The surface this binder covered was built mostly from helices: a patch of hydrophobic side chains, bordered by acidic ones and flanked by a loop rich in aspartate and proline. It belongs to a putative DNA-binding protein from Nocardia farcinica, and the sequence used may be just one domain of it.

The target sequence: MAWRRKNPERDLNWAVSQEVIKARDSAGLTQREVWEALGLTDKTRNSYLRLEYSETLWSVEKLDAVARVLHTTASTLLAAAEVRVRNETGTDDPPNDQWIAALTGQ

The starting design, a 63-residue minibinder: PSPEEIALMKDVHRLSILERINRELSPIAAATGSRLWRRYLRLIRRTIRILEPRIARARARRA

Predicted structure:
């Protein structure tokens, strides 16, 4: 079985996924329409779906590509996600090193 | 394209996205005082500083 995040915390990666779902609903798009616009197929759709479910980590490239399909920007999604994390956790905890490496490609 | 060309293209693409995020979120971080965003922007800027010379060296090798 491919590696997935077990019990995902309500962290920034989760919040980005929630903002992507919200933006997809606002755009009136299905999950299929999104992964097809990304150039994925039924065989490769999990590359998108695992991101939407916060089972894998976003990178800036993946977020930029999805944001374009959803008629928004990576910056808008990240800003909204940060607000969501603050509202859900009430904390300003340091970022997860693994997530930062994934997001920036380090 | 060669593996070297693919790697250069990926670095250039990532740099452009990081520069856009830095430009767009810096005013928000400054206005809100969010420690989370100040930390993230610091890390984004560090990554930009790593990518710029790496891209420059790759382009020089190809010239």
């Amino acid at each position: 079985m491919a590696w997935r995040r077990k019990n995902p915390e309500r962290d920034l990666n989760w919040a980005v996924s929630q903002e992507v779902i919200k933006a997809r609903d606002s755009a009136g798009l299905t999950q299929r329409e999104v992964w097809e616009a990304l150039g994925l197929t039924d065989k490769t759709r999990n590359s998108y779906l695992r991101l939407e479910y916060s089972e894998t980590l976003w990178s800036v490239e993946k977020l930029d590509a999805v944001a374009r399909v959803l008629h928004t920007t990576a910056s808008t999604l990240l800003a909204a996600a940060e607000v969501r994390v603050r509202n859900e956790t009430g904390t300003d905890d340091p970022p997860n090193d693994q997530w930062i490496a994934a997001l920036t490609g380090q | 394209p060669s593996p070297e060309e693919i790697a250069l293209m990926k670095d250039v693409h990532r740099l452009s996205i990081l520069e856009r995020i830095n430009r767009e979120l810096s005013p928000i971080a400054a206005a809100t005082g969010s420690r989370l965003w100040r930390r993230y922007l610091r890390l984004i800027r560090r990554t930009i500083r790593i990518l710029e010379p790496r891209i420059a060296r790759a382009r020089a090798r190809r010239a």

The binder's first helix lay along the target's V60, E61, D64, S75 and L78. Its second helix reached the target's E82, the loop around D92, and W99 and I100 beyond. Every complex here was modeled, and every binding outcome is a prediction from those models, not a measurement. In each round, a script edited the current lead, which at first was the starting design.

## Round 1: I17→V

The binder's I17, in the first helix, rested against the target's V60, E61 and D64. Changing it to valine made predicted affinity fall sharply. V17 still met V60 and D64 but no longer reached E61. Valine is only one carbon smaller, so the position probably depended on a close fit.

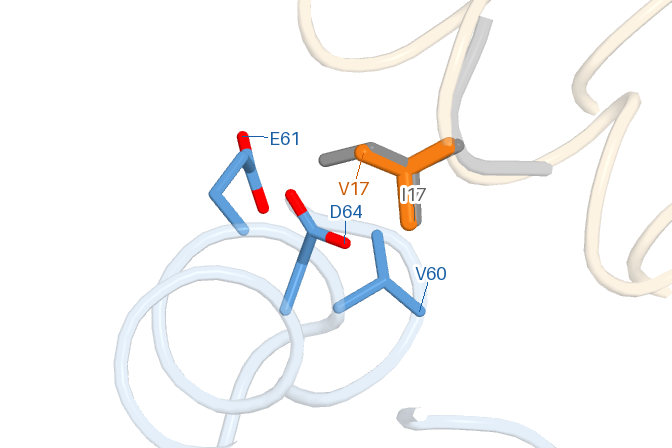
I17→V beside the target's V60, E61 and D64, with the old side chain in gray, the new one in orange and target residues in blue. Only one of the repeated predictions is pictured each time, with dashes for its possible hydrogen bonds; the text goes by what most predictions agree on, which may be fewer bonds.

## Round 2: R20→N

A turn along the same helix, R20 formed a salt bridge with the target's D64 while sitting near the like charge of the target's R68. With asparagine there, the design was far less likely to bind, by the model. The variant could not be placed reliably on the target. A short, neutral side chain cannot make a salt bridge, and that loss plausibly outweighed any relief from repulsion.

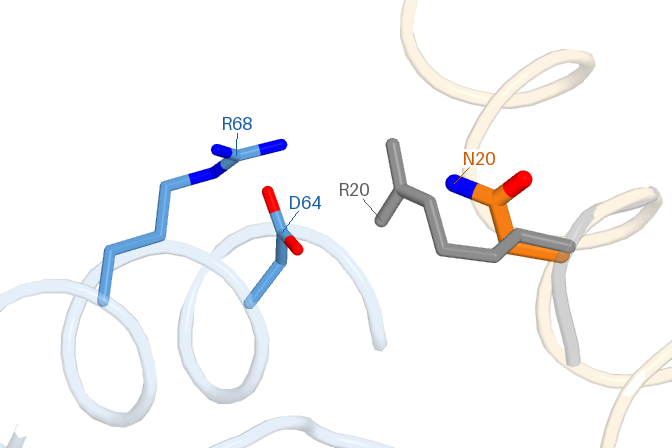
R20→N, laid onto the earlier design's pose, with the target's D64 and R68.

## Round 3: E24→H

The binder's E24 lay against the target's S75 and hydrogen-bonded to it. Histidine in its place was expected to hurt badly, and no trustworthy complex emerged. Histidine can form hydrogen bonds too, but its rigid ring may have been unable to mimic a carboxylate on a flexible arm.

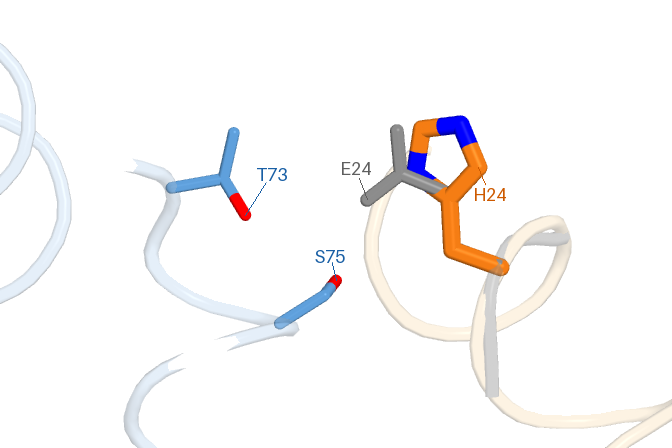
E24→H, laid onto the earlier design's pose, with the target's T73 and S75.

## Round 4: K10→V

K10, early in the first helix, only grazed the target's E61. Predicted affinity fell when it became valine. V10 grazed E61 as well, so the contacts did not explain the result. Losing a positive charge near an acidic surface could have mattered, as could valine's weaker preference for helices.

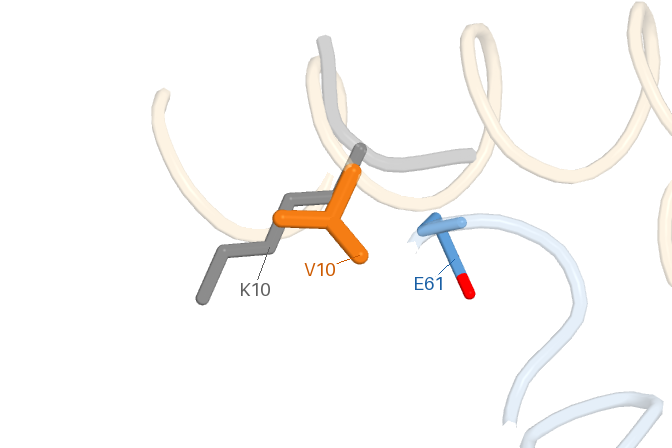
K10→V near the target's E61.

## Round 5: R14→S and L36→K

The binder's R14 made a salt bridge with the target's E61, touched T104 and G105, and hydrogen-bonded to the G105 backbone. L36, in the second helix, leaned on the target's E82 and hydrogen-bonded to D92 through its own backbone.

Replacing them with serine and lysine left the design much less likely to bind, by the model. Its position on the target became uncertain. Serine lacks arginine's reach and charge, and lysine put a charge where a hydrophobic side chain had been, but the blame could not be divided between them.

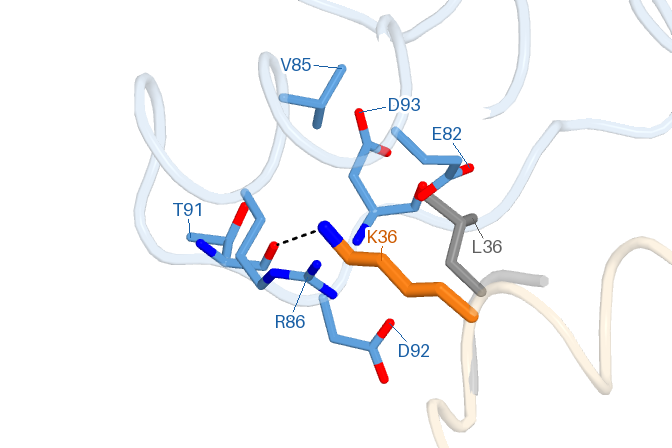
L36→K with the target's E82, V85, R86, T91, D92 and D93.

## Round 6: R35→A

Near the start of the second helix, R35 formed a salt bridge with the target's D92. Trimming it to alanine left predicted affinity about the same. A35 still touched D92, without the charge pairing. This bridge apparently added little, perhaps because water competes well for charges on a loop. The current lead kept its arginine.

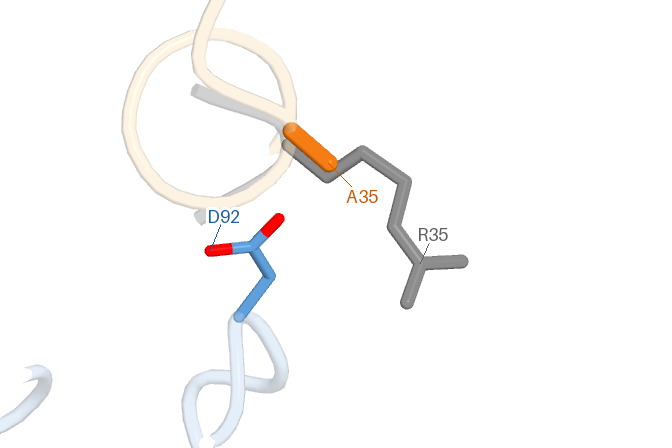
R35→A beside the target's D92.

## Round 7: E24→L

This edit put leucine in place of the binder's E24, the hydrogen-bond partner of the target's S75. Predicted affinity dropped steeply, and the model settled on no dependable arrangement. Leucine offers bulk but nothing for a hydroxyl to bond with. Taken with the histidine result, this suggested that the site favored glutamate's particular mix of shape, charge and hydrogen bonding.

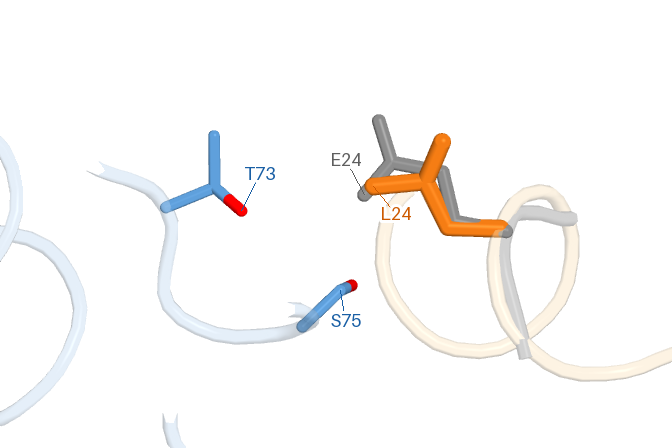
E24→L, laid onto the earlier design's pose, with the target's T73 and S75.

## Round 8: L36→A and W37→V

The binder's L36 touched the target's E82 and made a backbone hydrogen bond to D92, while its neighbor W37 lay across L78 and E82. Shrinking them to alanine and valine was expected to hurt.

A36 kept the E82 contact but lost the hydrogen bond, and V37 had no consistent contact with the target. Together the edits may have removed too much bulk to hold this end of the helix in place, though neither was tested alone.

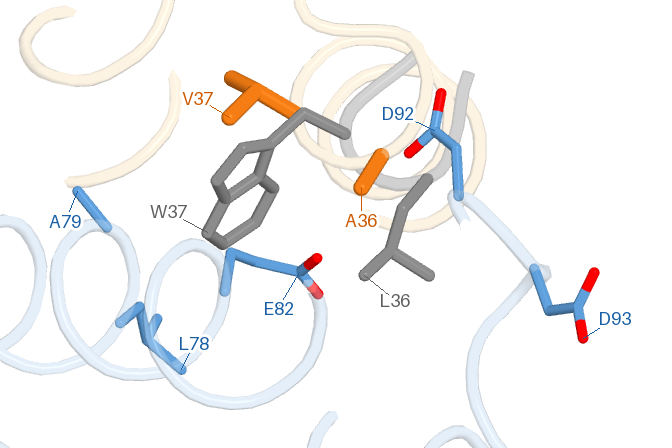
L36→A and W37→V with the target's L78, A79, E82, D92 and D93.

## Round 9: H13→N

H13, in the first helix, sat against the target's E61. With asparagine instead, the design was about as likely to bind, by the model. N13 only brushed E61, which suggested that the histidine contact had been worth little. The edit was not carried forward.

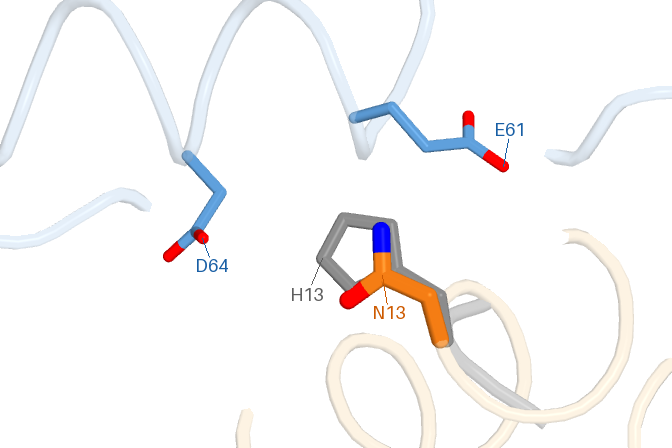
H13→N near the target's E61 and D64.

## Round 10: R14→Y

Tyrosine replaced the binder's R14, which had paired with the target's E61 and reached T104 and G105. This was expected to hurt severely. The model gave no reliable placement for the variant. A stiff, neutral ring was probably a poor substitute for a flexible, positive side chain beside a glutamate.

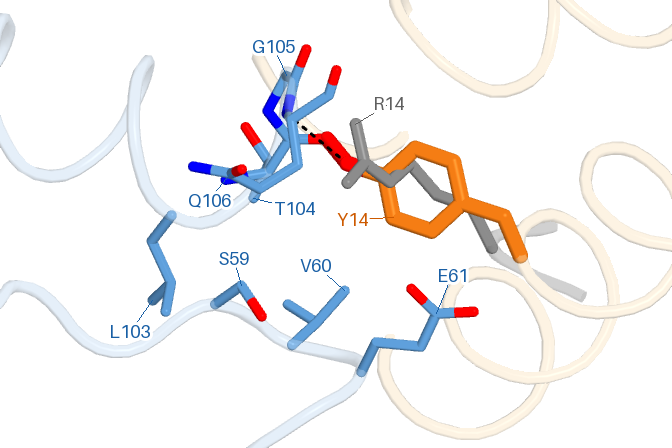
R14→Y with the target's S59, V60, E61 and L103 through Q106.

## Round 11: Y40→F

In the second helix, Y40 nestled against the target's P95, W99 and I100. Removing its hydroxyl to make phenylalanine had little effect on predicted affinity.

F40 stayed on W99 but traded its other partners for L78 and L103, and the binder's H13 lost contact with the target's E61. Either aromatic ring seemed to suit this hydrophobic patch, so the hydroxyl looked dispensable. Tyrosine stayed, and the current lead was still the starting design.

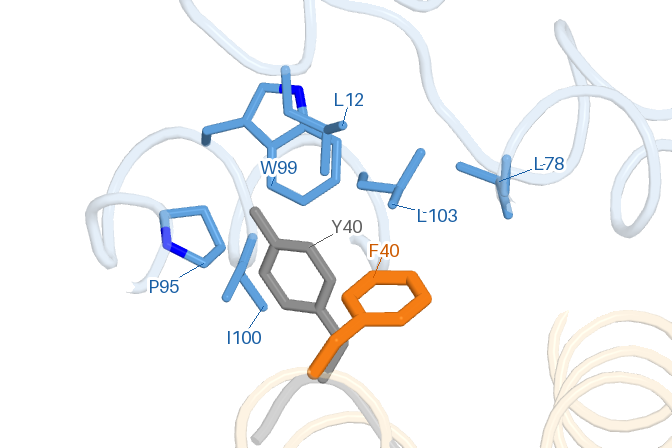
Y40→F with the target's L12, L78, P95, W99, I100 and L103.

## Round 12: L36→M

This time the binder's L36, with its contact to the target's E82 and its backbone bond to D92, changed on its own, to methionine. Predicted affinity rose, and the variant became the current lead.

M36 kept E82, hydrogen-bonded backbone to backbone with D92, and also reached the target's L12 and P94. Its longer, more flexible side chain probably fitted better into the nonpolar space between the target's helices and loop.

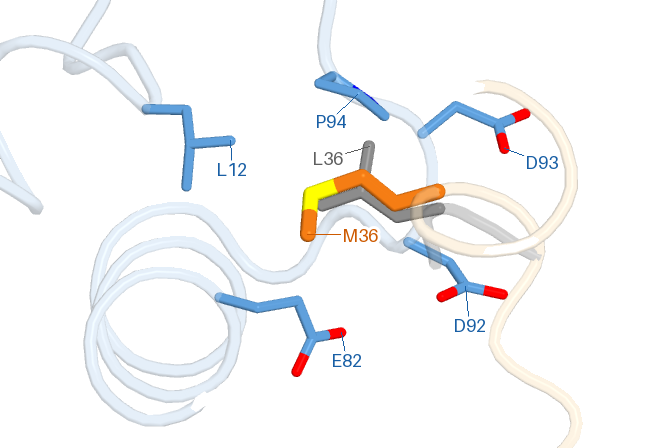
L36→M with the target's L12, E82, D92, D93 and P94.

## Round 13: W37→L

Next to the new methionine, W37 had been lying over the target's L78 and E82. Swapping it for leucine made the design more likely to bind, by the model, and the current lead now carried both M36 and L37.

L37 touched only E82, but contacts shifted elsewhere. The binder's I21 gained the target's A74, and its Y40 gained L78 and L103 while leaving L12. The binder's T47 came away from the target's T104. The bulky tryptophan may have kept the helices from settling onto the hydrophobic patch. Leucine might have freed room while still touching the target, which valine had not done in the paired edit of round 8.

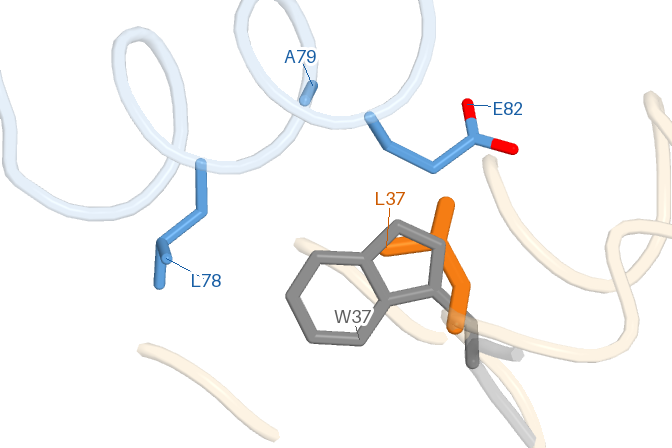
W37→L with the target's L78, A79 and E82.

## Round 14: H13→N and R14→H

In the current lead, H13 only skimmed the target's E61 and D64, while R14 held its salt bridge to E61 and its hydrogen bond to the G105 backbone. With asparagine and histidine at these positions, predicted affinity fell.

N13 skimmed E61. H14 touched G105 and hydrogen-bonded to the T104 backbone, but lost E61. Farther off, the binder's M36 lost its backbone bond with the target's D92. Since H13→N had made little difference on the earlier lead, the shorter, mostly neutral H14 was the likelier cause.

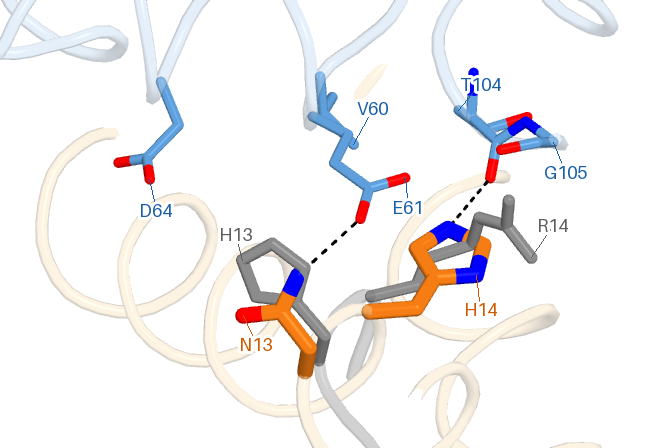
H13→N and R14→H with the target's V60, E61, D64, T104 and G105.

## Round 15: I17→H

The binder's I17, still set against the target's V60, E61 and D64, became histidine. By the model, binding became far less likely, and no convincing complex was found. A flat, polar ring presumably could not reproduce isoleucine's fit. With valine also faring poorly, both size and shape appeared to matter here.

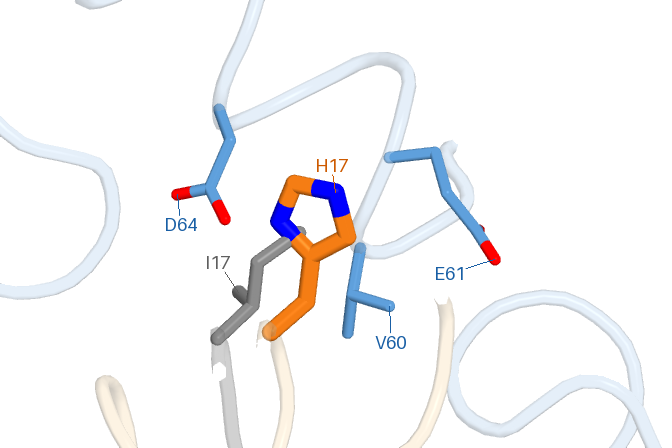
I17→H with the target's V60, E61 and D64.

## Round 16: R14→K and M36→L

Lysine replaced the binder's R14, bonded to the target's E61 and G105. At the same time, M36 went back to leucine; in the current lead it had touched the target's L12, E82, V85 and D92. The pair was expected to help, and the variant took over as the current lead.

K14 lay against V60 and E61 without arginine's salt bridge or hydrogen bond. L36 met L12, E82, V85 and P94 and kept the backbone bond to D92. The binder's S34 also gained contact with E82, its R35 with D93, and its R39 formed a salt bridge with D93.

Lysine may have worked by keeping a flexible positive charge near E61 while letting the binder sit closer to the loop. Neither edit could take the credit alone, and since methionine had beaten leucine in round 12, the better choice at position 36 may have depended on the rest of the design.

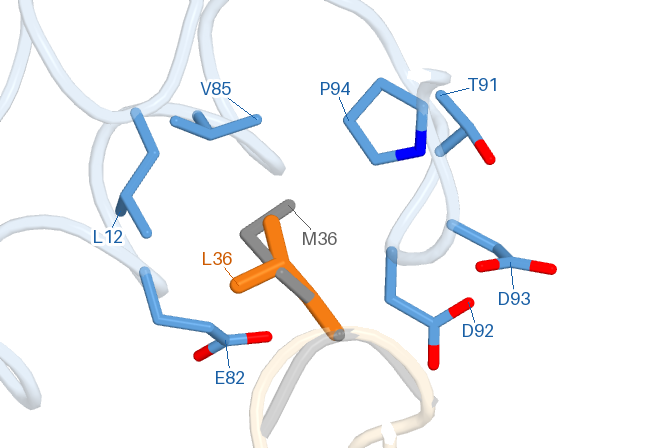
M36→L with the target's L12, E82, V85 and T91 through P94.

## Round 17: I21→F

The binder's I21 sat among the target's V60, A74 and L78. Enlarging it to phenylalanine sent predicted affinity down sharply.

F21 kept V60 and A74 but lost L78. The binder's L25 lost L78 too, its K14 lost V60 and its R35 lost D93, although its L36 picked up P95. The ring was probably too large for the space and pushed the first helix out of position.

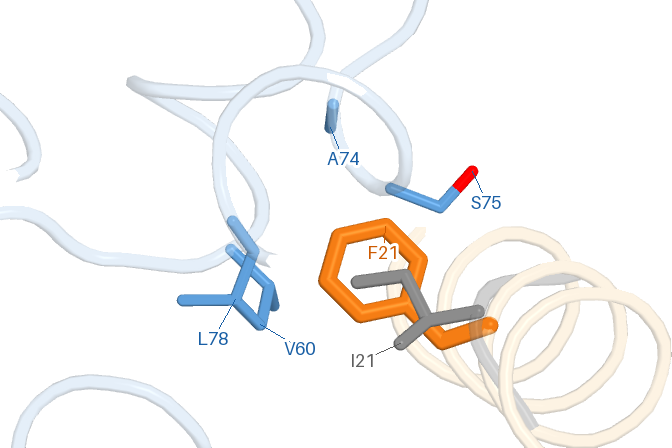
I21→F with the target's V60, A74, S75 and L78.

## The resulting design

The best design overall came from round 16: PSPEEIALMKDVHKLSILERINRELSPIAAATGSRLLRRYLRLIRRTIRILEPRIARARARRA

It differed from the start only by R14→K and W37→L. Its modeled interface was confident, and it was far more likely to bind, by the model.

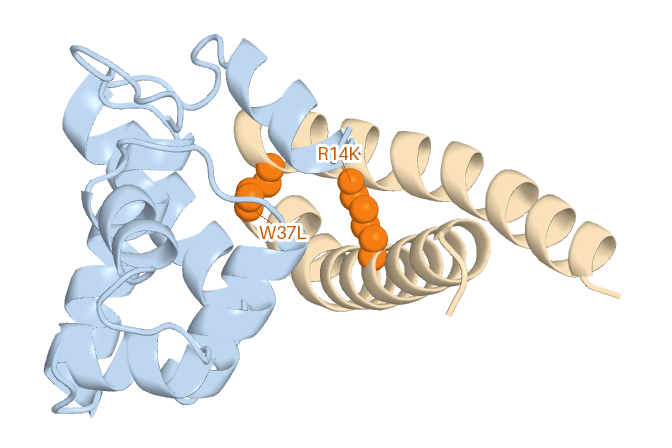
The whole final complex, with the target in pale blue, the binder in pale orange and the side chains that differ from the start as orange spheres.

## What this target wants

On the binder's first helix, the predictions favored isoleucine at 17 and 21 over the target's V60, arginine at 20 facing the target's D64, and glutamate at 24 bonding to its S75. Every substitution tried at these positions was predicted to be very costly. Position 14, by the target's E61, did best with a long, flexible, positive side chain, and lysine was preferred to valine at 10.

On the second helix, they favored leucine or methionine at 36, with its backbone bonded to the target's D92, and leucine over tryptophan at 37. Tyrosine or phenylalanine served at 40, against the target's W99. Positions 13 and 35 tolerated the smaller residues tried.

The predictions argued against rings at binder positions 14, 17 and 21, shortening 17 or 20, replacing the glutamate at 24, and shrinking 36 and 37 together. Across the hydrophobic patch, they favored side chains that fitted closely over ones that were simply large.